The target was a bacterial protein containing a DUF116 domain. The site lay across two of its helices, one rich in arginine, and took in a short stretch of strand and the tail of the chain.

The target's sequence was: MLFSSFKKDTKEGLQRTIIRLNNGLVLREGHRTKKILLLLPHCLQIDKCDIRITHNIYNCKRCGRCEIKDLINIADEYNLNLSIATGGTLARKIVMEVRPDAIVAVACERDLSSGIVDIYPMPVIGIPNERPYGPCFNTQVDLKRVNEAILSLCKDVI

The starting binder was a nanobody of 122 residues: QVQLVESGGGSVQAGGSLRLSCAASGSISSILAMGWYRQAPGKQRELVAAIYDDGRTKYADFVKGRFTISRDNAKNTVYLQMNSLKPEDTAVYYCKAAIEGEDVYGLIVRYWGQGTQVTVSS

Predicted starting complex, target first:
């Protein structure tokens, strides 16, 4: 128990550090990015919603019971490409089809840290989701962090 | 939270000099950049100068070598030395800081100062 818990905490700590260092490096480059992909995990959709949004997030009826509505509004405001990925294979396929200049990705720390390495040198800003009910279930994201990431890709840090 | 406090503004004759200072205080983790913007009445706020954590500097074209930005990392303070001032430089000057948020996985939080008036008379 203790050794398993200790190893898990250390691994998550390394994943968070990778994300933090990566985001800092991407943001310090001061790119003016034209084509941004906002890439979301399916688990942001509330489990009781039966609407299939994986292949077309705009199927969402914007009821407001989960943050998908708010993320669509953000994507519309900044004219972003917006997609949901159910795993790393689909995420890579979406990136290859969209061919963005940079990605803002919402996922757990493990998937973010793995994805950052997997698609290098494509710039990615990783935003860990919040998991009040455990992994992969009715997760949330801090919308302010999403907005800040988008703005930072569009403008110099200053 | 972080507060930016500007000082050094005031009135000066054309050709004169002023030195602006901006001190950052509060819960500061890592300052990625600090800089100065200005806003004249009826105009949009525009960048004047910025300095980055790696020492790199950036100046607006209208500065034309008249202004110098510098920093004191120990005091979390940025300075703007403004020489050869012109009436066109009259504006409110705002300090801006981009600071890495430790709780936000290296995302940036941007702070503005209250502004300091610079007035250059003919």
């Amino acid at each position: 128990m203790l050794f398993s818990s200790f190893k898990k905490d250390t691994k998550e700590g390394l994943q968070r550090t990778i994300i933090r260092l990566n985001n800092g490096l991407v943001l310090r480059e001061g790119h003016r990015t034209k084509k941004i992909l906002l890439l979301l995990p399916h688990c942001l959709q509330i489990d009781k919603c039966d609407i299939r949004i994986t292949h077309n997030i705009y199927n969402c009826k914007r009821c407001g019971r989960c943050e998908i509505k708010d993320l669509i509004n953000i994507a519309d405001e900044y004219n972003l490409n917006l997609s949901i990925a159910t795993g790393g294979t689909l995420a890579r396929k979406i990136v290859m089809e969209v061919r963005p200049d940079a990605i803002v990705a919402v996922a757990c720390e493990r998937d973010l840290s793995s994805g950052i390495v997997d698609i290098y040198p494509m710039p990615v800003i990783g935003i860990p989701n919040e998991r009040p009910y455990g992994p992969c279930f009715n997760t949330q994201v801090d919308l302010k962090r999403v907005n800040e990431a988008i703005l930072s890709l569009c403008k110099d840090v200053i | 939270q972080v507060q930016l406090v500007e000082s050094g503004g005031g009135s000066v004759q054309a050709g004169g000099s002023l030195r602006l200072s901006c001190a950052a205080s509060g819960s500061i983790s890592s300052i990625l950049a600090m800089g100065w913007y200005r806003q004249a009445p009826g105009k949009q706020r525009e960048l004047v100068a910025a300095i980055y954590d790696d020492g790199r500097t950036k100046y607006a074209d209208f500065v034309k070598g008249r202004f110098t930005i510098s920093r004191d990392n120990a005091k979390n303070t940025v300075y703007l030395q403004m020489n050869s001032l012109k009436p066109e430089d009259t504006a409110v000057y705002y300090c801006k800081a981009a600071i890495e948020g430790e709780d936000v996985y290296g995302l940036i939080v941007r702070y503005w100062g209250q502004g300091t008036q610079v007035t250059v008379s003919s």

Positions are numbered sequentially along each chain, with no antibody numbering scheme. However plausible they look, the structures and binding effects here were all computed, and none was measured.

At the start, the binder's CDR3 loop reached the target's R16, L27, R28 and R145, while CDR2 and nearby residues gathered around the target's tail, D156 to I158. That design was our first baseline, and each variant was built on the best design so far and compared with it.

We began with L to V at position 32, Y to W at position 52 and R to K at position 110. The binder's L32 had grazed the target's R28, Y52 had hydrogen-bonded to the target's D156 and lain along the tail, and R110 had engaged the target's E148, S152 and V157. Carrying these substitutions, the binder was predicted to bind about like the baseline, which stayed. No reliable pose emerged, though each substitution kept the general character of its side chain, which may have helped.

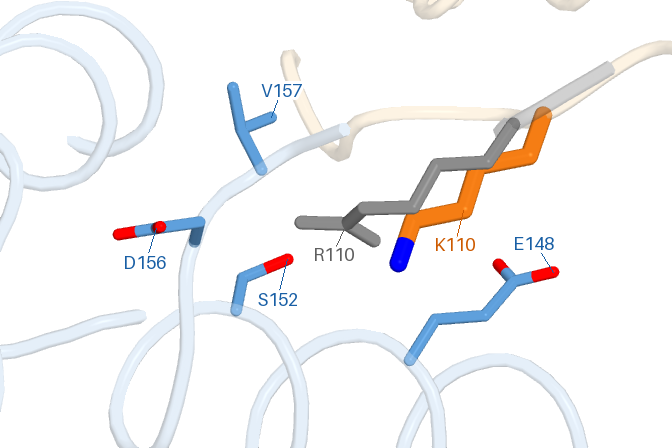
R to K at position 110 near the target's E148, S152 and V157, with the old side chain gray, the new one orange and target residues blue. Dashes in these pictures mark polar contacts in a single prediction; the text goes by what most predictions agree on, which may be fewer bonds.

Next came E to R at position 100, G to Y at position 106 and R to N at position 110. The binder's E100 and R110 had formed salt bridges with the target's R28 and E148, respectively, and G106 had barely met the arginine-rich helix. As a result of these substitutions, predicted affinity decreased. The pose was uncertain, but giving up both charge pairs was a plausible cause.

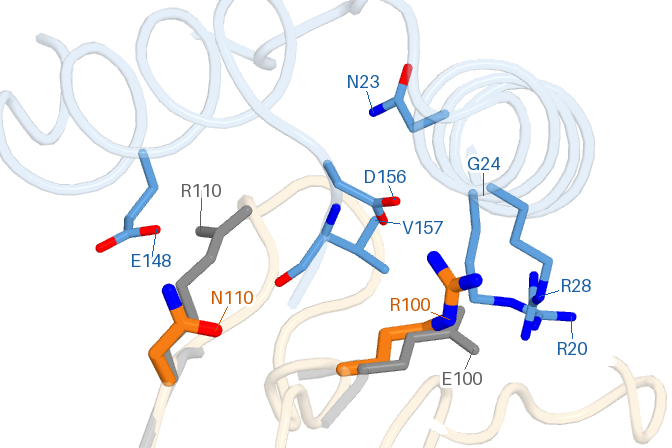
R to N at position 110 and E to R at position 100, laid onto the earlier pose, with the target's E148 and R28.

Another variant combined A to S at position 33 with Y to S at position 52. Both original residues had rested on the target's I158. The pair appeared detrimental to predicted binding. We had no dependable pose, but two small polar side chains would probably cover that hydrophobic residue poorly.

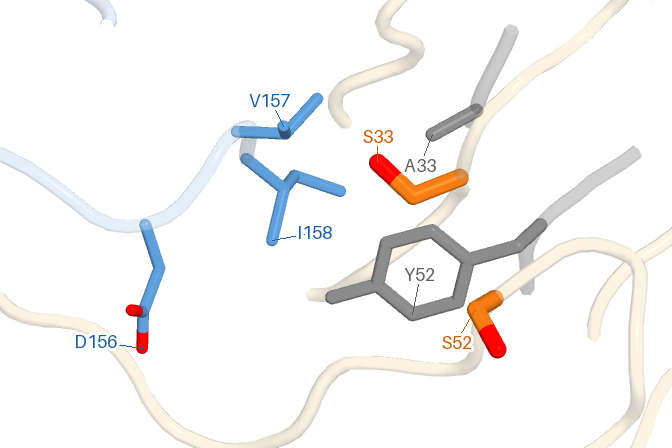
Y to S at position 52 and A to S at position 33, beside the target's D156, V157 and I158.

Then came Y to H at position 52 and Y to D at position 105. The first tyrosine had lain along the target's tail, and the second had touched its R16, I19, N23, E109 and P128. Edited this way, the binder was expected to bind more strongly, and it became the baseline. Its H52 only brushed the tail, while D105 kept a backbone hydrogen bond to the target's N23 and gained a salt bridge with R145. An acid plausibly suited these basic surroundings, although the two substitutions were not tested apart.

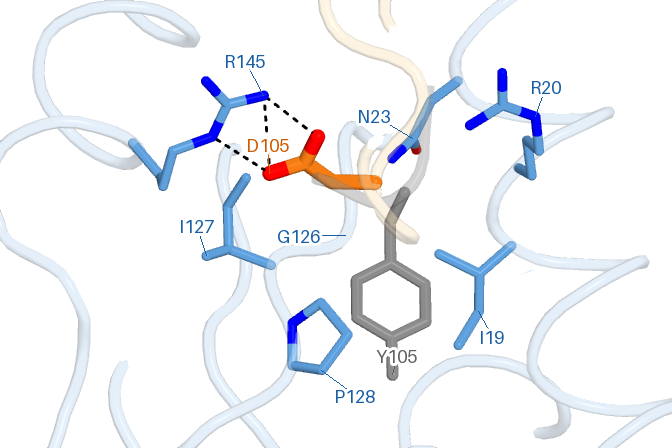
Y to D at position 105, among the target's I19, R20, N23 and R145.

We then tried L to M at position 32, G to Y at position 101 and D to W at position 103. The binder's L32 had leaned on the target's R28, G101 and D103 had made backbone hydrogen bonds to the target's R20, and D103 had also paired with R145. Carrying these substitutions, the binder was predicted to bind far worse. No pose could be trusted, but two bulky rings may have disrupted the loop while removing a useful charge.

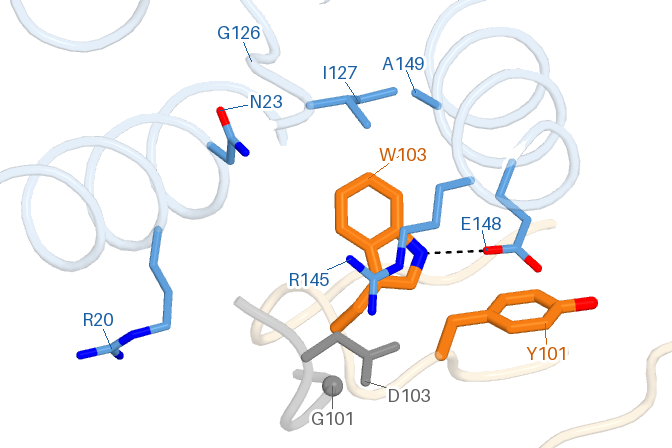
D to W at position 103 and G to Y at position 101, near the target's R20, N23 and R145.

The next substitutions were A to M at position 98, D to I at position 103 and D to W at position 105. The binder's A98 had touched the target's V157, and both aspartates had paired with the target's R145. As a result, computed affinity fell sharply. The pose was unresolved, though hydrophobic replacements would presumably leave that arginine without its partners.

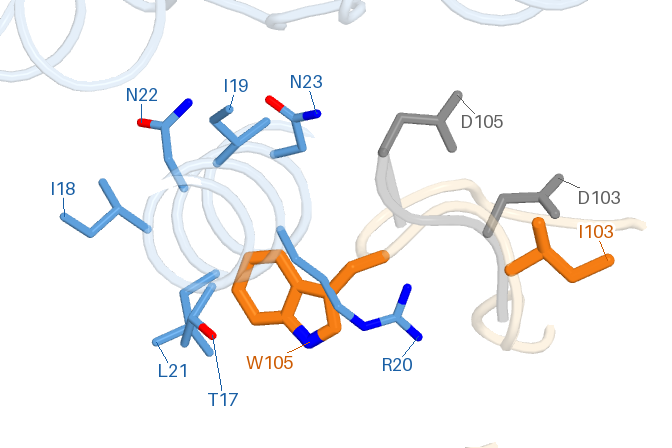
D to I at position 103 and D to W at position 105, laid onto the earlier pose, by the target's T17 through N23.

Another variant had D to E at position 103, D to L at position 105 and R to F at position 110. The aspartates had bridged to the target's R145, and the arginine to its E148. This combination appeared detrimental to predicted binding. Again there was no reliable pose, but two of those three charges were gone, which could account for it.

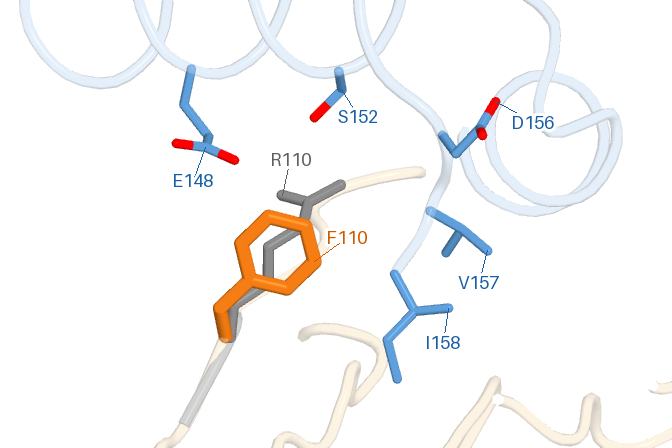
R to F at position 110, laid onto the earlier pose, near the target's E148, S152 and V157.

We next made a single substitution, E to D at position 102, where the glutamate had only grazed the target's R20. With this edit, the binder was expected to bind more strongly, and we carried it forward. The aspartate also just grazed R20, while the binder's R56 gained a hydrogen bond to the backbone of the target's R28. The local contacts did not explain the gain.

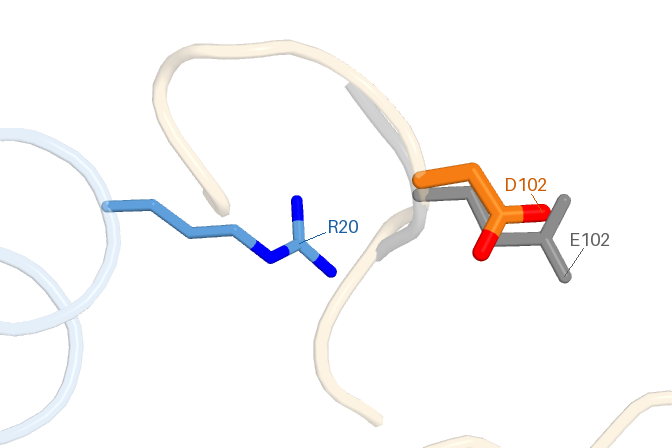
E to D at position 102, beside the target's R20.

Then came S to R at position 29 and G to D at position 106. The serine had made no steady contact, and the glycine had skimmed the target's R20 and L27. Carrying both, the binder was predicted to bind far better, and it became the baseline. Neither new residue offered a direct explanation, since R29 sat near the like-charged target R20 and D106 had no steady partner. Elsewhere, the binder's D103 gained a salt bridge with the target's R16, and V104 settled against the target's I19 and R20. CDR3 may have seated better, outweighing some lost contacts with the target's R28 and I158.

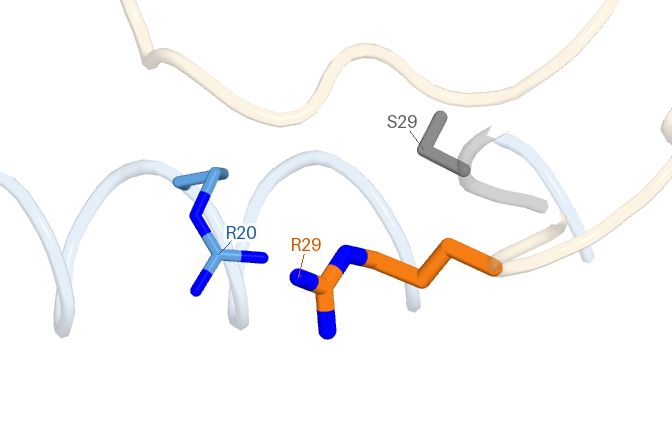
S to R at position 29, with the target's R20.

We followed with D to T at position 53, R to H at position 56 and V to K at position 109. The binder's D53 now barely reached the target's R28, R56 sat close to the target's R32, and V109 had no steady contact. As a result of these substitutions, predicted affinity increased, and all three were kept. The binder's T53 rested on R28 and H56 on R32, while K109 still had no steady partner. Its D54 also gained a salt bridge with R32, and H52 a hydrogen bond to the target's L27 backbone. Relief of the repulsion between two arginines plausibly let CDR2 settle in.

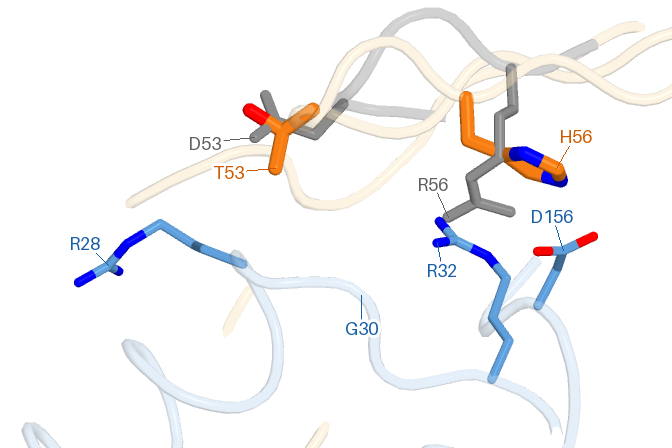
R to H at position 56 and D to T at position 53, near the target's R28 and R32.

Next were H to F at position 52 and D to P at position 105. The histidine had bonded to the target's L27 backbone and leaned on R28, and the aspartate by now bridged the target's R16 and R145. The pair appeared highly detrimental to predicted binding. The pose was uncertain, but phenylalanine offers no side-chain hydrogen bond, and proline has no charge and constrains the loop.

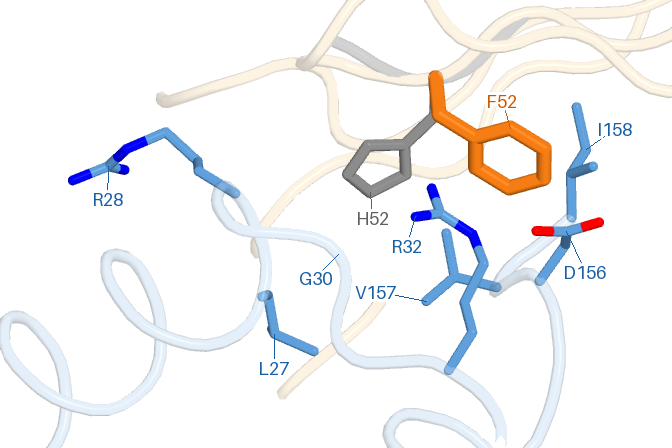
H to F at position 52, laid onto the earlier pose, near the target's L27, R28 and R32.

Another variant joined K to I at position 96, E to D at position 100 and D to S at position 105. The binder's K96 had touched the target's I158, E100 its G24 and R28, and D105 its R16 and R145. So edited, the binder was expected to bind much less strongly. Its I96 still touched I158 and D100 still paired with R28, but S105 made only hydrogen bonds where there had been two salt bridges. That was a likely cause, though the binder's Y37 also lost its hydrogen bond to the target's I158 backbone.

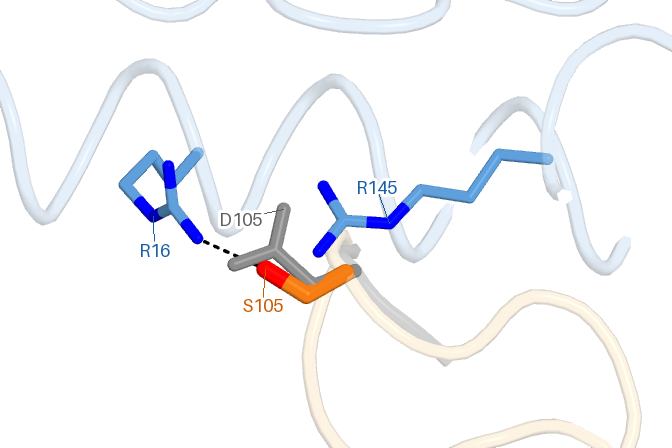
D to S at position 105, with the target's R16 and R145.

We then tried R to N at position 29 and R to N at position 110. The first arginine had sat near the target's R20, and the second had held its E148 and the backbone of V157. Carrying these substitutions, the binder was predicted to bind worse. Its N29 had no steady contact, and N110 hardly reached E148. Losing that salt bridge and hydrogen bonds around the site probably outweighed any relief from repulsion.

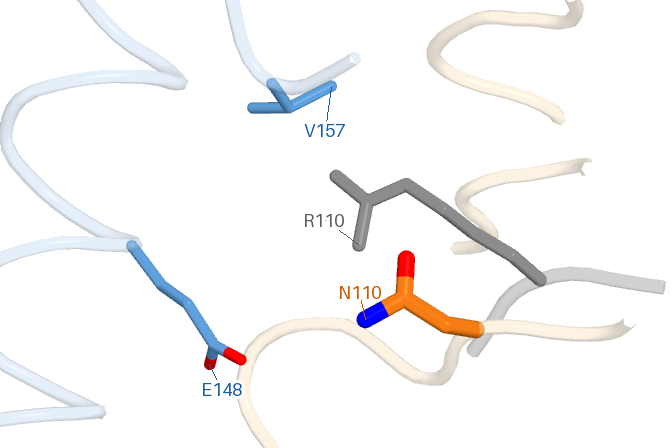
R to N at position 110, near the target's E148 and V157.

Then came G to E at position 35 and L to F at position 107. The glycine had brushed the target's I158, and the leucine had nestled among its N23, L27, I125, E148 and A149. As a result of this pair, computed affinity decreased. The binder's E35 pressed on the target's V157, F107 lost touch with N23 and E148, and the binder's A33, Y37 and K96 lost their contacts with I158. The larger side chains may have crowded the pocket and displaced the tail.

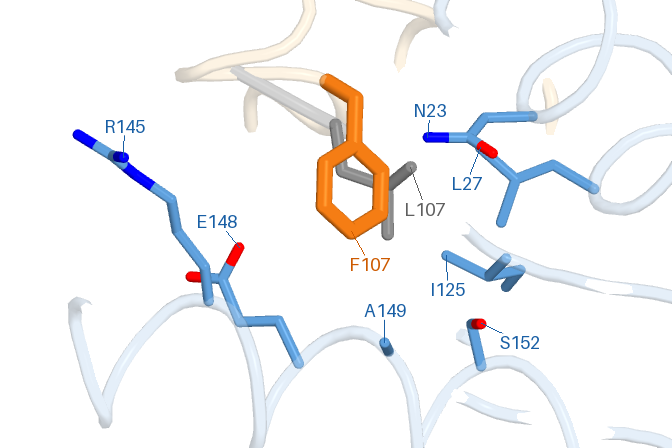
L to F at position 107, among the target's N23, L27, I125, E148 and A149.

The next variant had S to G at position 30 and I to S at position 108. The serine had grazed the target's R28, and the isoleucine had lain against its L27, E148 and V157. These substitutions appeared strongly detrimental to predicted binding. Neither new residue made steady contact, and the binder's L107 and R110 both lost E148. The isoleucine had probably filled a hydrophobic gap and steadied its neighbors.

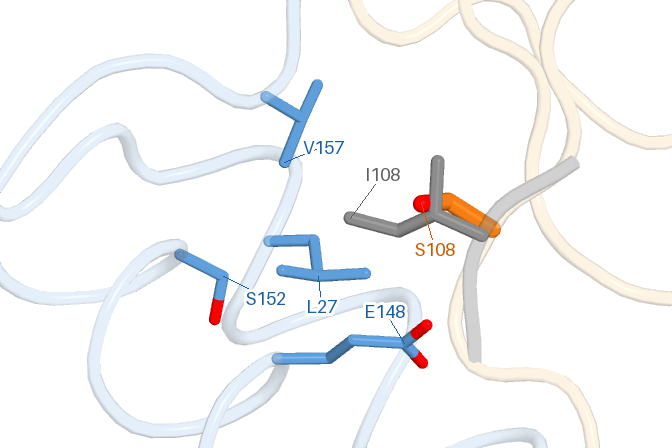
I to S at position 108, near the target's L27, E148 and V157.

We also tried L to R at position 32 alone, where the leucine now rested on the target's L27, R28 and V157. With this edit, the binder was expected to bind much less strongly. The new arginine touched L27 and bonded to its backbone, but the binder's H52 lost its own bond there, and D54 and H56 lost the target's R32. A long, positive side chain in this partly hydrophobic spot beside R28 seemed to dislodge CDR2.

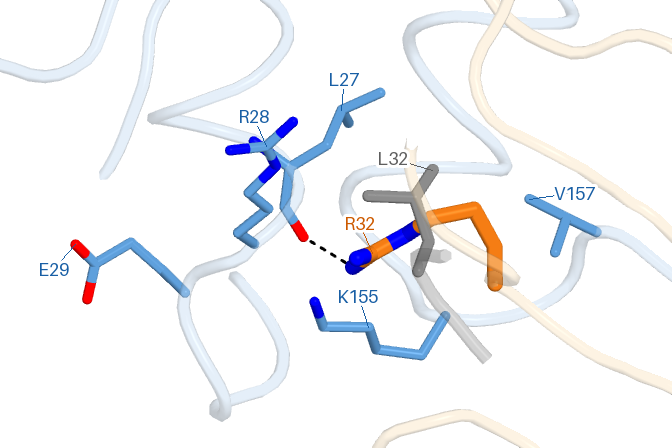
L to R at position 32, near the target's L27, R28 and V157.

Another variant paired H to V at position 52 with V to W at position 104. The histidine had engaged the target's L27 and R28, and the valine had fitted against its R16, I19, R20 and P128. Carrying both, the binder was predicted to bind far worse. Its V52 touched the target's D156 instead. W104 kept much of the valine's packing and bonded through the backbone to R145, but the binder's D103 and D105 both lost their salt bridges with R16. The large ring may have pushed them out of reach.

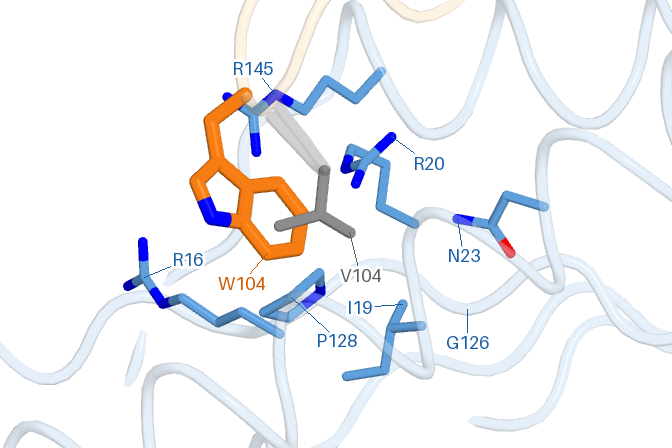
V to W at position 104, among the target's R16, I19, R20 and P128.

Then came R to L at position 29, L to K at position 32 and A to H at position 33. The arginine had been near the target's R20, the leucine on its L27, R28 and V157, and the alanine on I158. As a result of these substitutions, predicted affinity dropped steeply. The binder's L29 made only glancing contact and H33 still touched I158. K32 gave up the leucine's packing for a hydrogen bond to the L27 backbone, which the binder's H52 lost. The resemblance to the arginine variant suggested that positive charge at position 32 was again unwelcome.

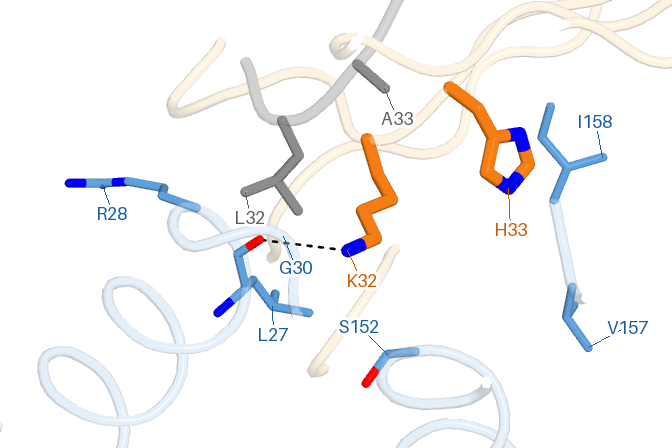
L to K at position 32 and A to H at position 33, near the target's L27, R28, V157 and I158.

The best design overall was therefore the baseline that last took on T53, H56 and K109, having already gained R29, H52, D102, D105 and D106. It was predicted to bind far better than the starting nanobody, with a confidently modelled interface.

Its sequence was: QVQLVESGGGSVQAGGSLRLSCAASGSIRSILAMGWYRQAPGKQRELVAAIHTDGHTKYADFVKGRFTISRDNAKNTVYLQMNSLKPEDTAVYYCKAAIEGDDVDDLIKRYWGQGTQVTVSS

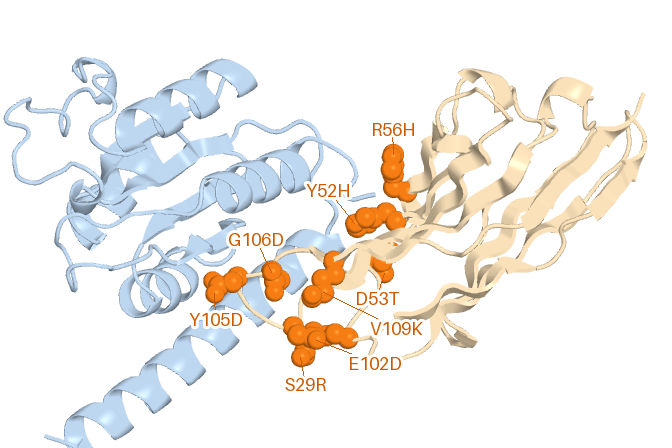
The whole final complex, with the target pale blue, the binder pale orange and the side chains that differ from the start as orange spheres.

What the predictions favored was a binder with acids facing the target's arginines: D103 and D105 at R16, D105 also at R145, E100 at R28, and D54 at R32. The binder's R110 supplied the opposite charge for the target's E148. Between these pairs, they favored modest aliphatic side chains, with the binder's V104 on the target's I19 and P128, and L32, L107 and I108 around the target's L27. In CDR2, H52 hydrogen-bonded to the L27 backbone, with T53 and H56 lying against target arginines, while the binder's A33, Y37, K96 and A98 held the tail. The binder's R29, D102 and D106 came with predicted gains that their own contacts did not explain.

The predictions disfavored a positive charge at binder position 32, the loss of charge at 103, 105 or 110, larger rings at 104 or 107, and a small polar residue at 108. Of these warnings, only the one at position 32 rested on a substitution made alone, and the others were inferred from combinations.